Substitutions in a minibinder against a bacterial HTH gntR-type domain-containing protein

Target, a bacterial HTH gntR-type domain-containing protein (possibly one domain of it): MKFDETKPIYLQIKEEIENAIISGALKEDEVIPSIRVLAQQYKLNPQTVSNAVSELLNEGYLYKKRGIGMFVQSGSKQKLKKRRSEEFRQKDLKKVILKSRSLGIERDDLIEIIDSLYLKEY

Starting minibinder, 72 residues: DDDDDEEEIETLIEVLRDILRRWREVREKARENADDPDLVEEYAEQFQELREDYRWVSYMLARAIRRLRENQ

Computed backbone of the complex, before any changes:
């Protein structure tokens, strides 16, 4: 995995775990990989990985069983999908549309592009 | 970056070897302490963690290999 220099590393690890929950690679009510393995995999200080996991715990996407480990909270897949969709609309989609306006792309041209792309499968 | 994907694959293989080494160690300890029910349960929990670590690393390895093939 190559890290984006514009973001703190622990946030990128957090996103990797979120992606795994969304894809089903980490199943709800199953234990997540150990801090040891995650730190080895990403060649990171265990504290950095622990920070990412702690944020997911605090946000309710994980839960802890004392003496056993951390597990994916039931419902996390849907909650993460919803959050990611909203973030995409508010940040990336809005940014692209405003950029299009600044470049002089007309509203009707944008609508035509949207209609065309929604008719095709990707 | 093909080089980044190749490095990731090498790292994941090393992590997999570590998981397998630890699996063998826990198995040996479980055999040595088969008469202690509390230790047997503790080792069962360690096997569960190692199983999930193995599944995760296998998934990440497959993903890295697929990325390398797609970037060729």
């Amino acid at each position: 995995m190559k890290f984006d220099e514009t973001k703190p590393i622990y946030l990128q690890i957090k996103e990797e775990i979120e992606n795994a929950i969304i894809s089903g690679a980490l199943k709800e009510d199953e234990v997540i990989p150990s801090i040891r393995v995650l730190a080895q995999q990403y060649k990171l200080n265990p504290q950095t990985v622990s920070n990412a996991v702690s944020e997911l715990l605090n946000e309710g996407y994980l839960y802890k069983k004392r003496g056993i480990g951390m597990f994916v909270q039931s419902g996390s897949k849907q909650k993460l999908k919803k959050r990611r969709s909203e973030e995409f609309r508010q940040k990336d989609l809005k940014k692209v549309i405003l950029k299009s306006r600044s470049l002089g792309i007309e509203r009707d041209d944008l609508i035509e592009i949207i209609d065309s792309l929604y008719l095709k499968e990707y | 970056d093909d080089d980044d994907d190749e490095e990731e694959i090498e790292t994941l293989i090393e992590v997999l070897r570590d998981i397998l080494r630890r699996w063998r160690e826990v198995r040996e300890k479980a055999r040595e302490n088969a008469d202690d029910p509390d230790l047997v349960e503790e080792y069962a929990e360690q096997f569960q963690e190692l199983r999930e670590d193995y599944r995760w690393v296998s998934y990440m390895l497959a993903r890295a290999i697929r990325r390398l093939r797609e970037n060729q």

The starting binder met the target with two helices. Helix 1 ran along target R36, V37, Q40 and Q41, all helical, and formed salt bridges with the target's loop residues K2 and K43. Helix 2 covered target A20, A25, L26 and the stretch from E30 to S34, and also reached target V37 and Q41.

Nothing here was measured; all structures and outcomes were computed. In each round, a script made substitutions in the template, meaning the best design up to that point.

Round 1. D4E/Q48V changed binder D4 in helix 1, which formed a salt bridge with target K2, and Q48 in helix 2, which had no consistent target contact. Predicted affinity rose, and the variant became the template. E4 kept the salt bridge and also lay against K2, while V48 grazed target V31. The longer acid or the added nonpolar surface may have helped, but their effects were not separated.

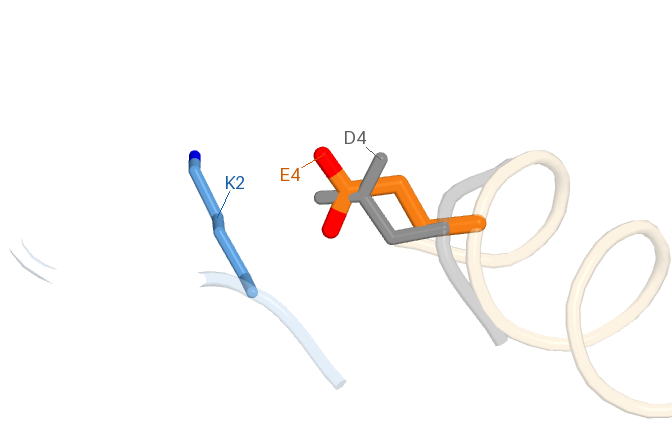
D4E beside target K2, with the old side chain gray, the new one orange and the target blue. In every panel, a dashed line is a polar contact in that particular model; only those that persist from model to model count as bonds in the text.

Round 2. I19V/M60Q shortened a helix 1 side chain resting on target V37 and replaced a helix 2 methionine lying against target Q41. The pair was predicted to improve binding and was carried forward. V19 only brushed V37, while Q60 stayed against Q41 and added a hydrogen bond to it. Elsewhere, binder V48 settled onto target I68, and binder R55 lost its salt bridge with target E30. Pairing two amides plausibly suited Q41, although neither substitution was tested alone.

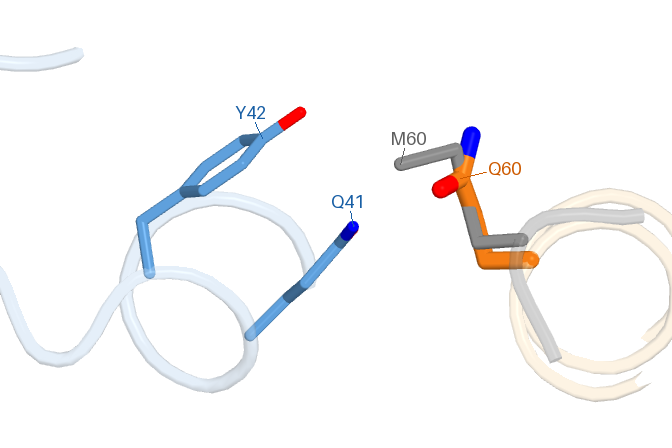
M60Q with target Q41 and Y42.

Round 3. D53P/Y59F altered two helix 2 residues. Binder D53 hydrogen-bonded to the backbone and side chain of target S34 and touched target V37, while binder Y59 rested on target A25. Predicted binding was much weaker, and the template stood. The variant could not be placed reliably on the target. Proline cannot reproduce the aspartate's hydrogen bonds and tends to distort helices, making it the likelier cause, though Y59F may have contributed.

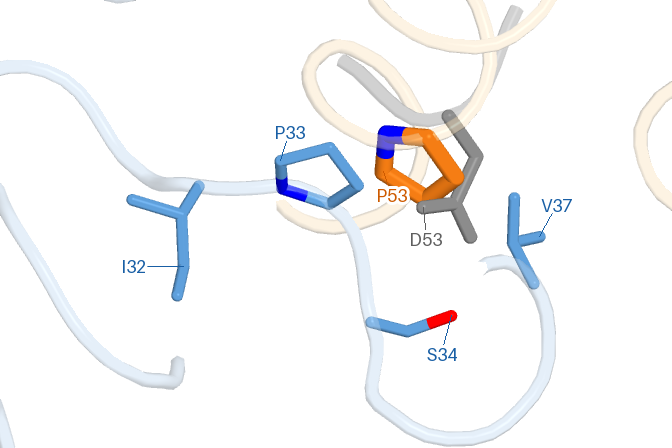
D53P overlaid on the template's pose, with target I32, P33, S34 and V37.

Round 4. E49Q removed the charge from a helix 2 residue that lay against target S34. It was expected to enhance affinity and joined the template. Q49 retained that contact and gained a hydrogen bond to the backbone of target I32. Unlike a carboxylate, an amide can donate a hydrogen bond, which probably suited the exposed backbone of this loop.

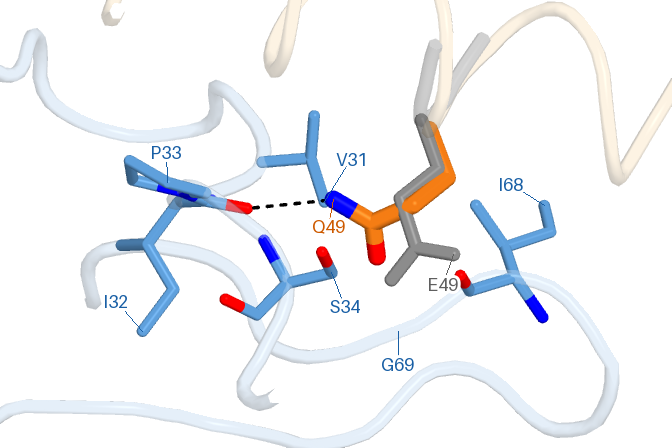
E49Q with target V31 to S34, I68 and G69.

Round 5. R22S/D53P replaced binder R22 in helix 1, which touched the similarly charged target R36, and binder D53, the partner of target S34 and V37. Predicted affinity fell sharply, and the variant was dropped. No dependable model of the complex emerged. Any relief of charge repulsion was evidently insufficient. The shared result with round 3 pointed to the proline, although it was never tried alone.

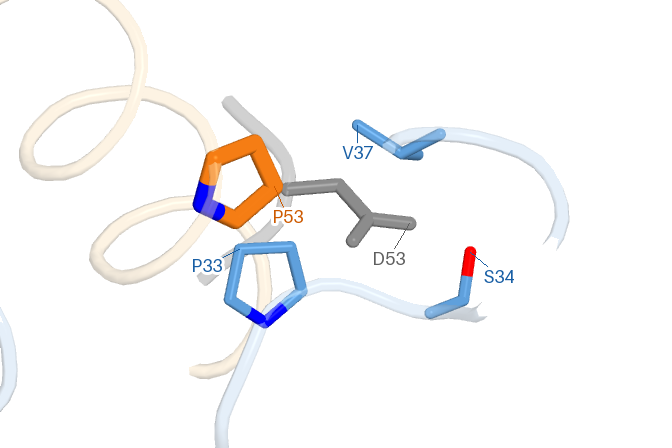
D53P with target P33, S34 and V37.

Round 6. E45G removed a helix 2 side chain that leaned on target G67 and I68. Predicted binding was stronger, so the template now carried D4E/I19V/E45G/Q48V/E49Q/M60Q. G45 made only faint contact with the same two residues. The contacts did not explain the gain, and glycine usually costs helix stability. One possibility was that the glutamate had been crowded or poorly solvated there.

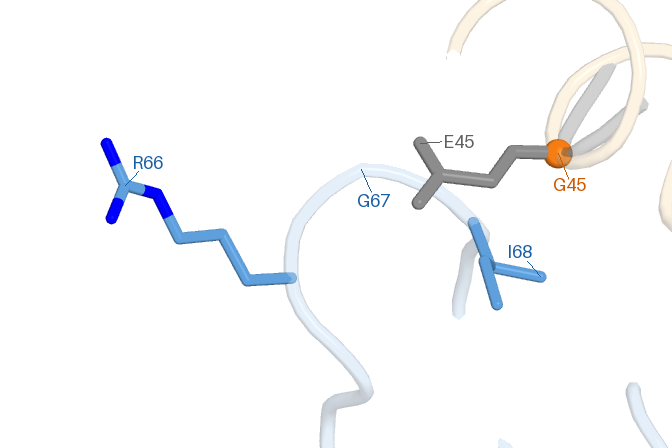
E45G with target R66, G67 and I68.

Round 7. P37E replaced a proline in binder helix 2 that made no lasting contact with the target. The substitution was predicted to be neutral and was not kept. The glutamate found no partner either, probably because the position lay outside the interface.

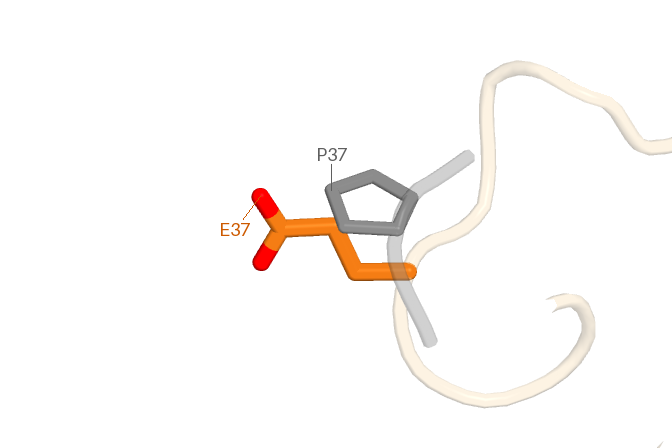
P37E, with no target residue near enough to be drawn.

Round 8. E4Q/E52A neutralized binder E4, salt-bridged to target K2, and shortened E52 in helix 2, which lay across target V31, I32 and P33. Predicted affinity hardly moved, and the template was retained. Q4 only skimmed K2, and A52 reached just V31. Binder R55 exchanged a hydrogen bond to the backbone of target A25 for a salt bridge with target E30. Either the lost contacts mattered little or the new bridge offset them.

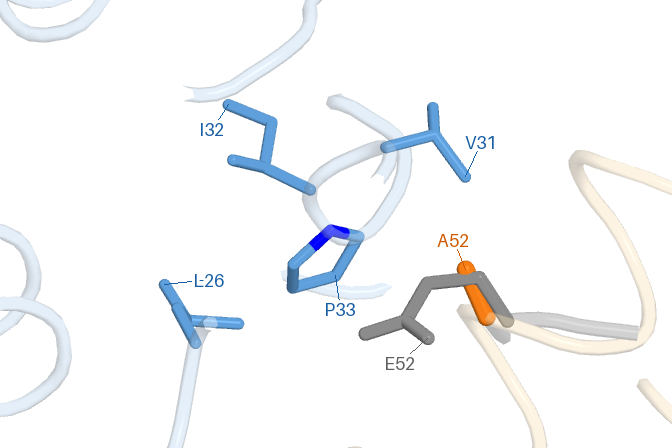
E52A with target L26, V31, I32 and P33.

Round 9. Y59L put an aliphatic side chain in place of the helix 2 ring resting on target A25. Predicted binding was about the same, and the template kept its tyrosine. L59 scarcely reached A25, suggesting that close aromatic packing there contributed little.

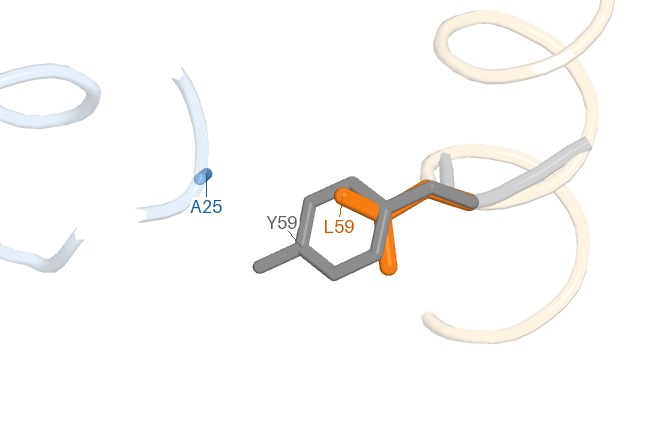
Y59L beside target A25.

Round 10. L12F/Y59R enlarged binder L12 in helix 1, which touched target Q41, and put a positive charge on the binder position facing target A25. The pair was predicted to be strongly deleterious and was discarded. F12 still touched Q41, and R59 hydrogen-bonded to the A25 backbone. However, binder R55 lost its own bond to that backbone, and binder E52 lost contact with target P33. The arginines may have competed, or the bulkier F12 may have shifted the helices; the round could not distinguish these explanations.

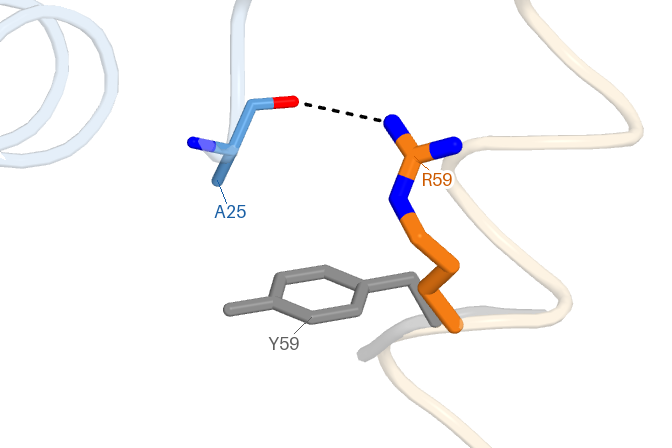
Y59R beside target A25.

Round 11. E52Y placed an aromatic ring where the binder's glutamate covered target V31, I32 and P33. It was expected to leave affinity about level and was not adopted. Y52 lay against target E30 and V31, and binder R55 again switched from the target A25 backbone to a salt bridge with E30. Together with round 8, this suggested that position 52 accepted very different side chains.

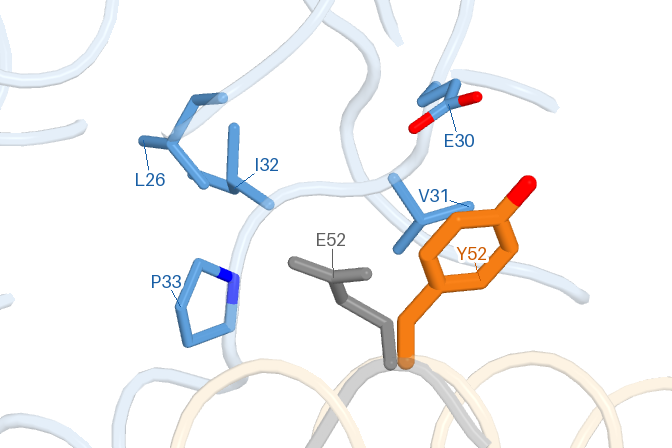
E52Y with target L26 and E30 to P33.

Round 12. E28R reversed the charge of a helix 1 residue with no regular target partner. Predicted affinity was essentially unchanged, and the template stayed. R28 also made no persistent contact, so its charge was probably too distant to matter.

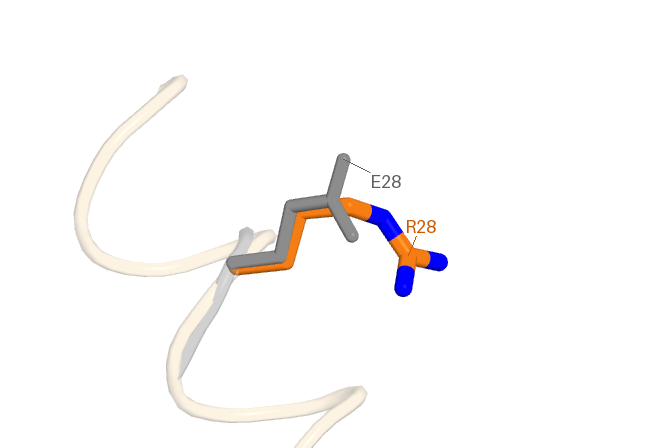
E28R, with no target residue within drawing distance.

Round 13. W56F reduced the size of a helix 2 aromatic that nestled against target A20, L26, P33 and L38 and hydrogen-bonded to target Q41. It was predicted to impair binding severely and was rejected. F56 held only L26 and P33, and binder V15 lost contact with target V37. The site apparently needed the indole, which offered both a broad nonpolar face and an NH donor. Phenylalanine is smaller and has no side-chain donor.

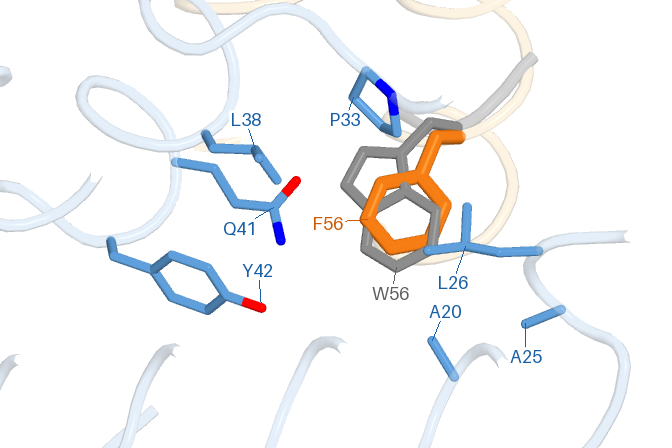
W56F with target A20, A25, L26, P33, L38, Q41 and Y42.

Round 14. W23Y/Y59L changed a helix 1 tryptophan lacking any stable target contact, along with the binder tyrosine on target A25. The combination was predicted to be neutral and was set aside. Y23 did not engage the target, and L59 again just brushed A25. Unlike W56, binder W23 seemed replaceable, presumably because it filled no site on the target.

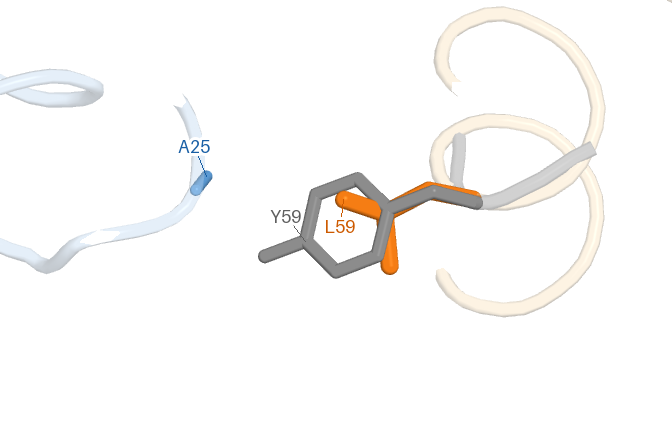
Y59L next to target A25.

Round 15. E8Q/N71L altered one residue in each binder helix, neither in sustained contact with the target. Predicted binding stayed comparable, leaving the template in place. Q8 lightly touched target M1, L71 found no partner, and binder E4 lost its salt bridge with target K2. As in round 8, that bridge appeared dispensable.

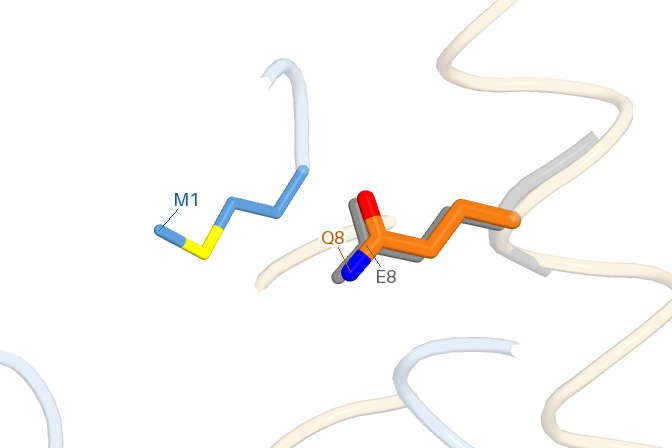
E8Q beside target M1.

Round 16. D5L exchanged an acid early in helix 1, with no consistent target contact, for a hydrophobic residue. Predicted affinity held steady, and the substitution was not retained. L5 likewise made no lasting contact, so the added nonpolar surface probably had nothing on the target to cover.

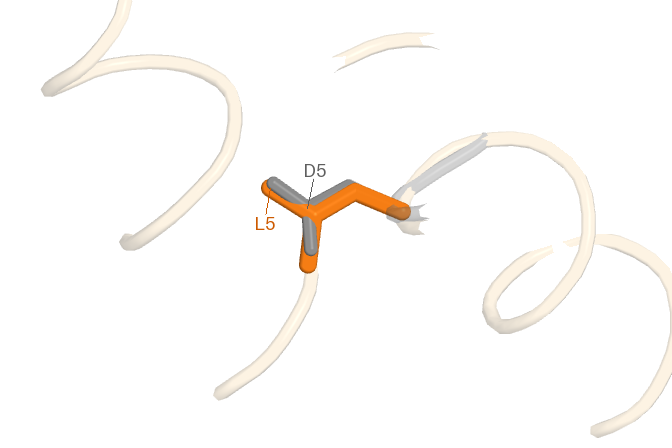
D5L, with no target residue close enough to show.

Round 17. D3E lengthened another helix 1 acid that had no settled partner on the target. It was predicted to be neutral, and the template was unchanged. The extra methylene evidently did not bring the binder's carboxylate within useful reach.

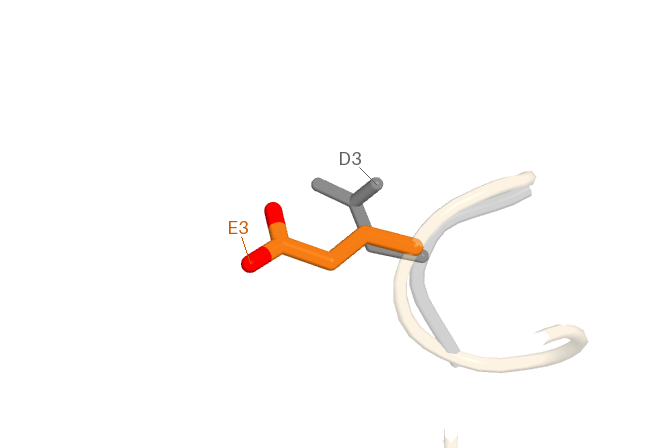
D3E, with no target residue near enough to appear.

Round 18. R55S shortened the helix 2 arginine that hydrogen-bonded to the backbone of target A25. It was expected to reduce affinity and was not kept. S55 made no stable target contact. Rounds 8 and 11 had lost the same bond without a predicted penalty, but there the arginine had paired with target E30 instead. Serine was probably too short to reach either partner.

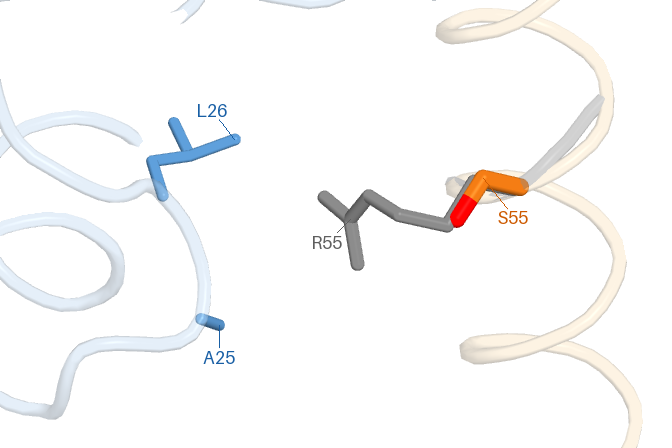
R55S with target A25 and L26.

Round 19. E4F replaced the helix 1 glutamate that lay against target K2 and formed a salt bridge with it. Predicted binding was similar, and the template remained. F4 rested on target M1 and K2. Packing may have compensated for the lost charge pair, although rounds 8 and 15 suggested that there was little to compensate for.

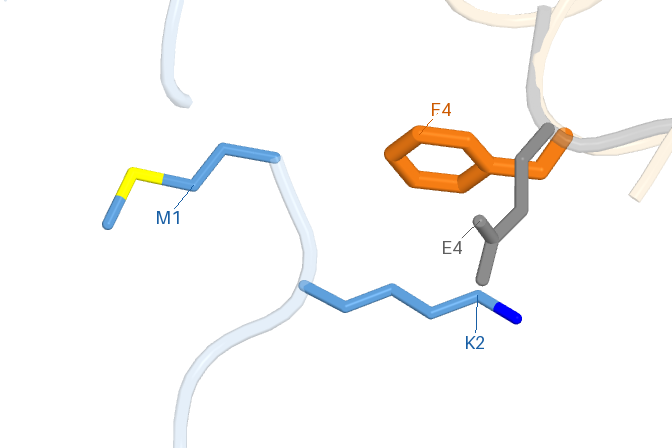
E4F with target M1 and K2.

The best design was the template from round 6, carrying D4E/I19V/E45G/Q48V/E49Q/M60Q. Its predicted binding was much stronger than that of the starting design, and its interface was modelled with confidence.

Final sequence: DDDEDEEEIETLIEVLRDVLRRWREVREKARENADDPDLVEEYAGQFVQLREDYRWVSYQLARAIRRLRENQ

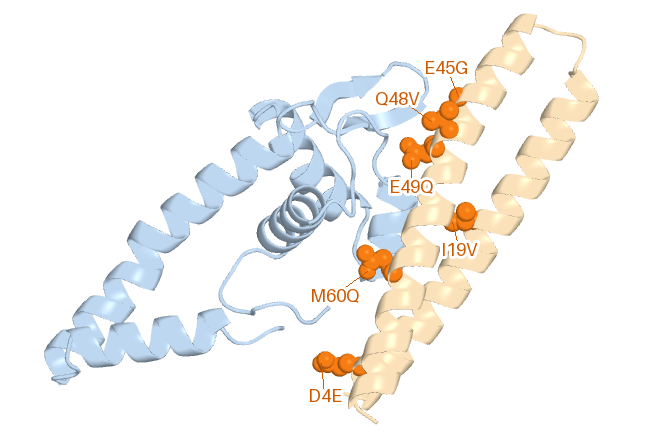
The final complex, with the target pale blue, the binder pale orange and side chains that differ from the start as orange spheres.

The predictions favored an interface centred on binder helix 2. Position 56 called for tryptophan, spanning target A20, L26, P33 and L38 while bonding to target Q41. Around it, the preferred side chains could hydrogen-bond to the target's loop backbone: binder Q49 to target I32, binder D53 to target S34, and binder R55 to target A25, with a salt bridge to target E30 as an apparent alternative for the arginine. Glycine was favored over glutamate at binder position 45, beside target G67 and I68. Binder E4, V19, V48 and Q60 arrived in pairs, so their individual value remained uncertain, and the Q60 hydrogen bond was not among the final contacts.

On helix 1, binder E7 and T11 held target K43, binder D18 paired with target R36 and Q40, and binder V15 covered target V37 and Q40, though none of these was varied. Binder positions 4 and 52 tolerated diverse side chains, position 59 accepted leucine, and substitutions away from the interface made little predicted difference. The predictions disfavored phenylalanine at 56, serine at 55, both variants with proline at 53, and the combination L12F/Y59R.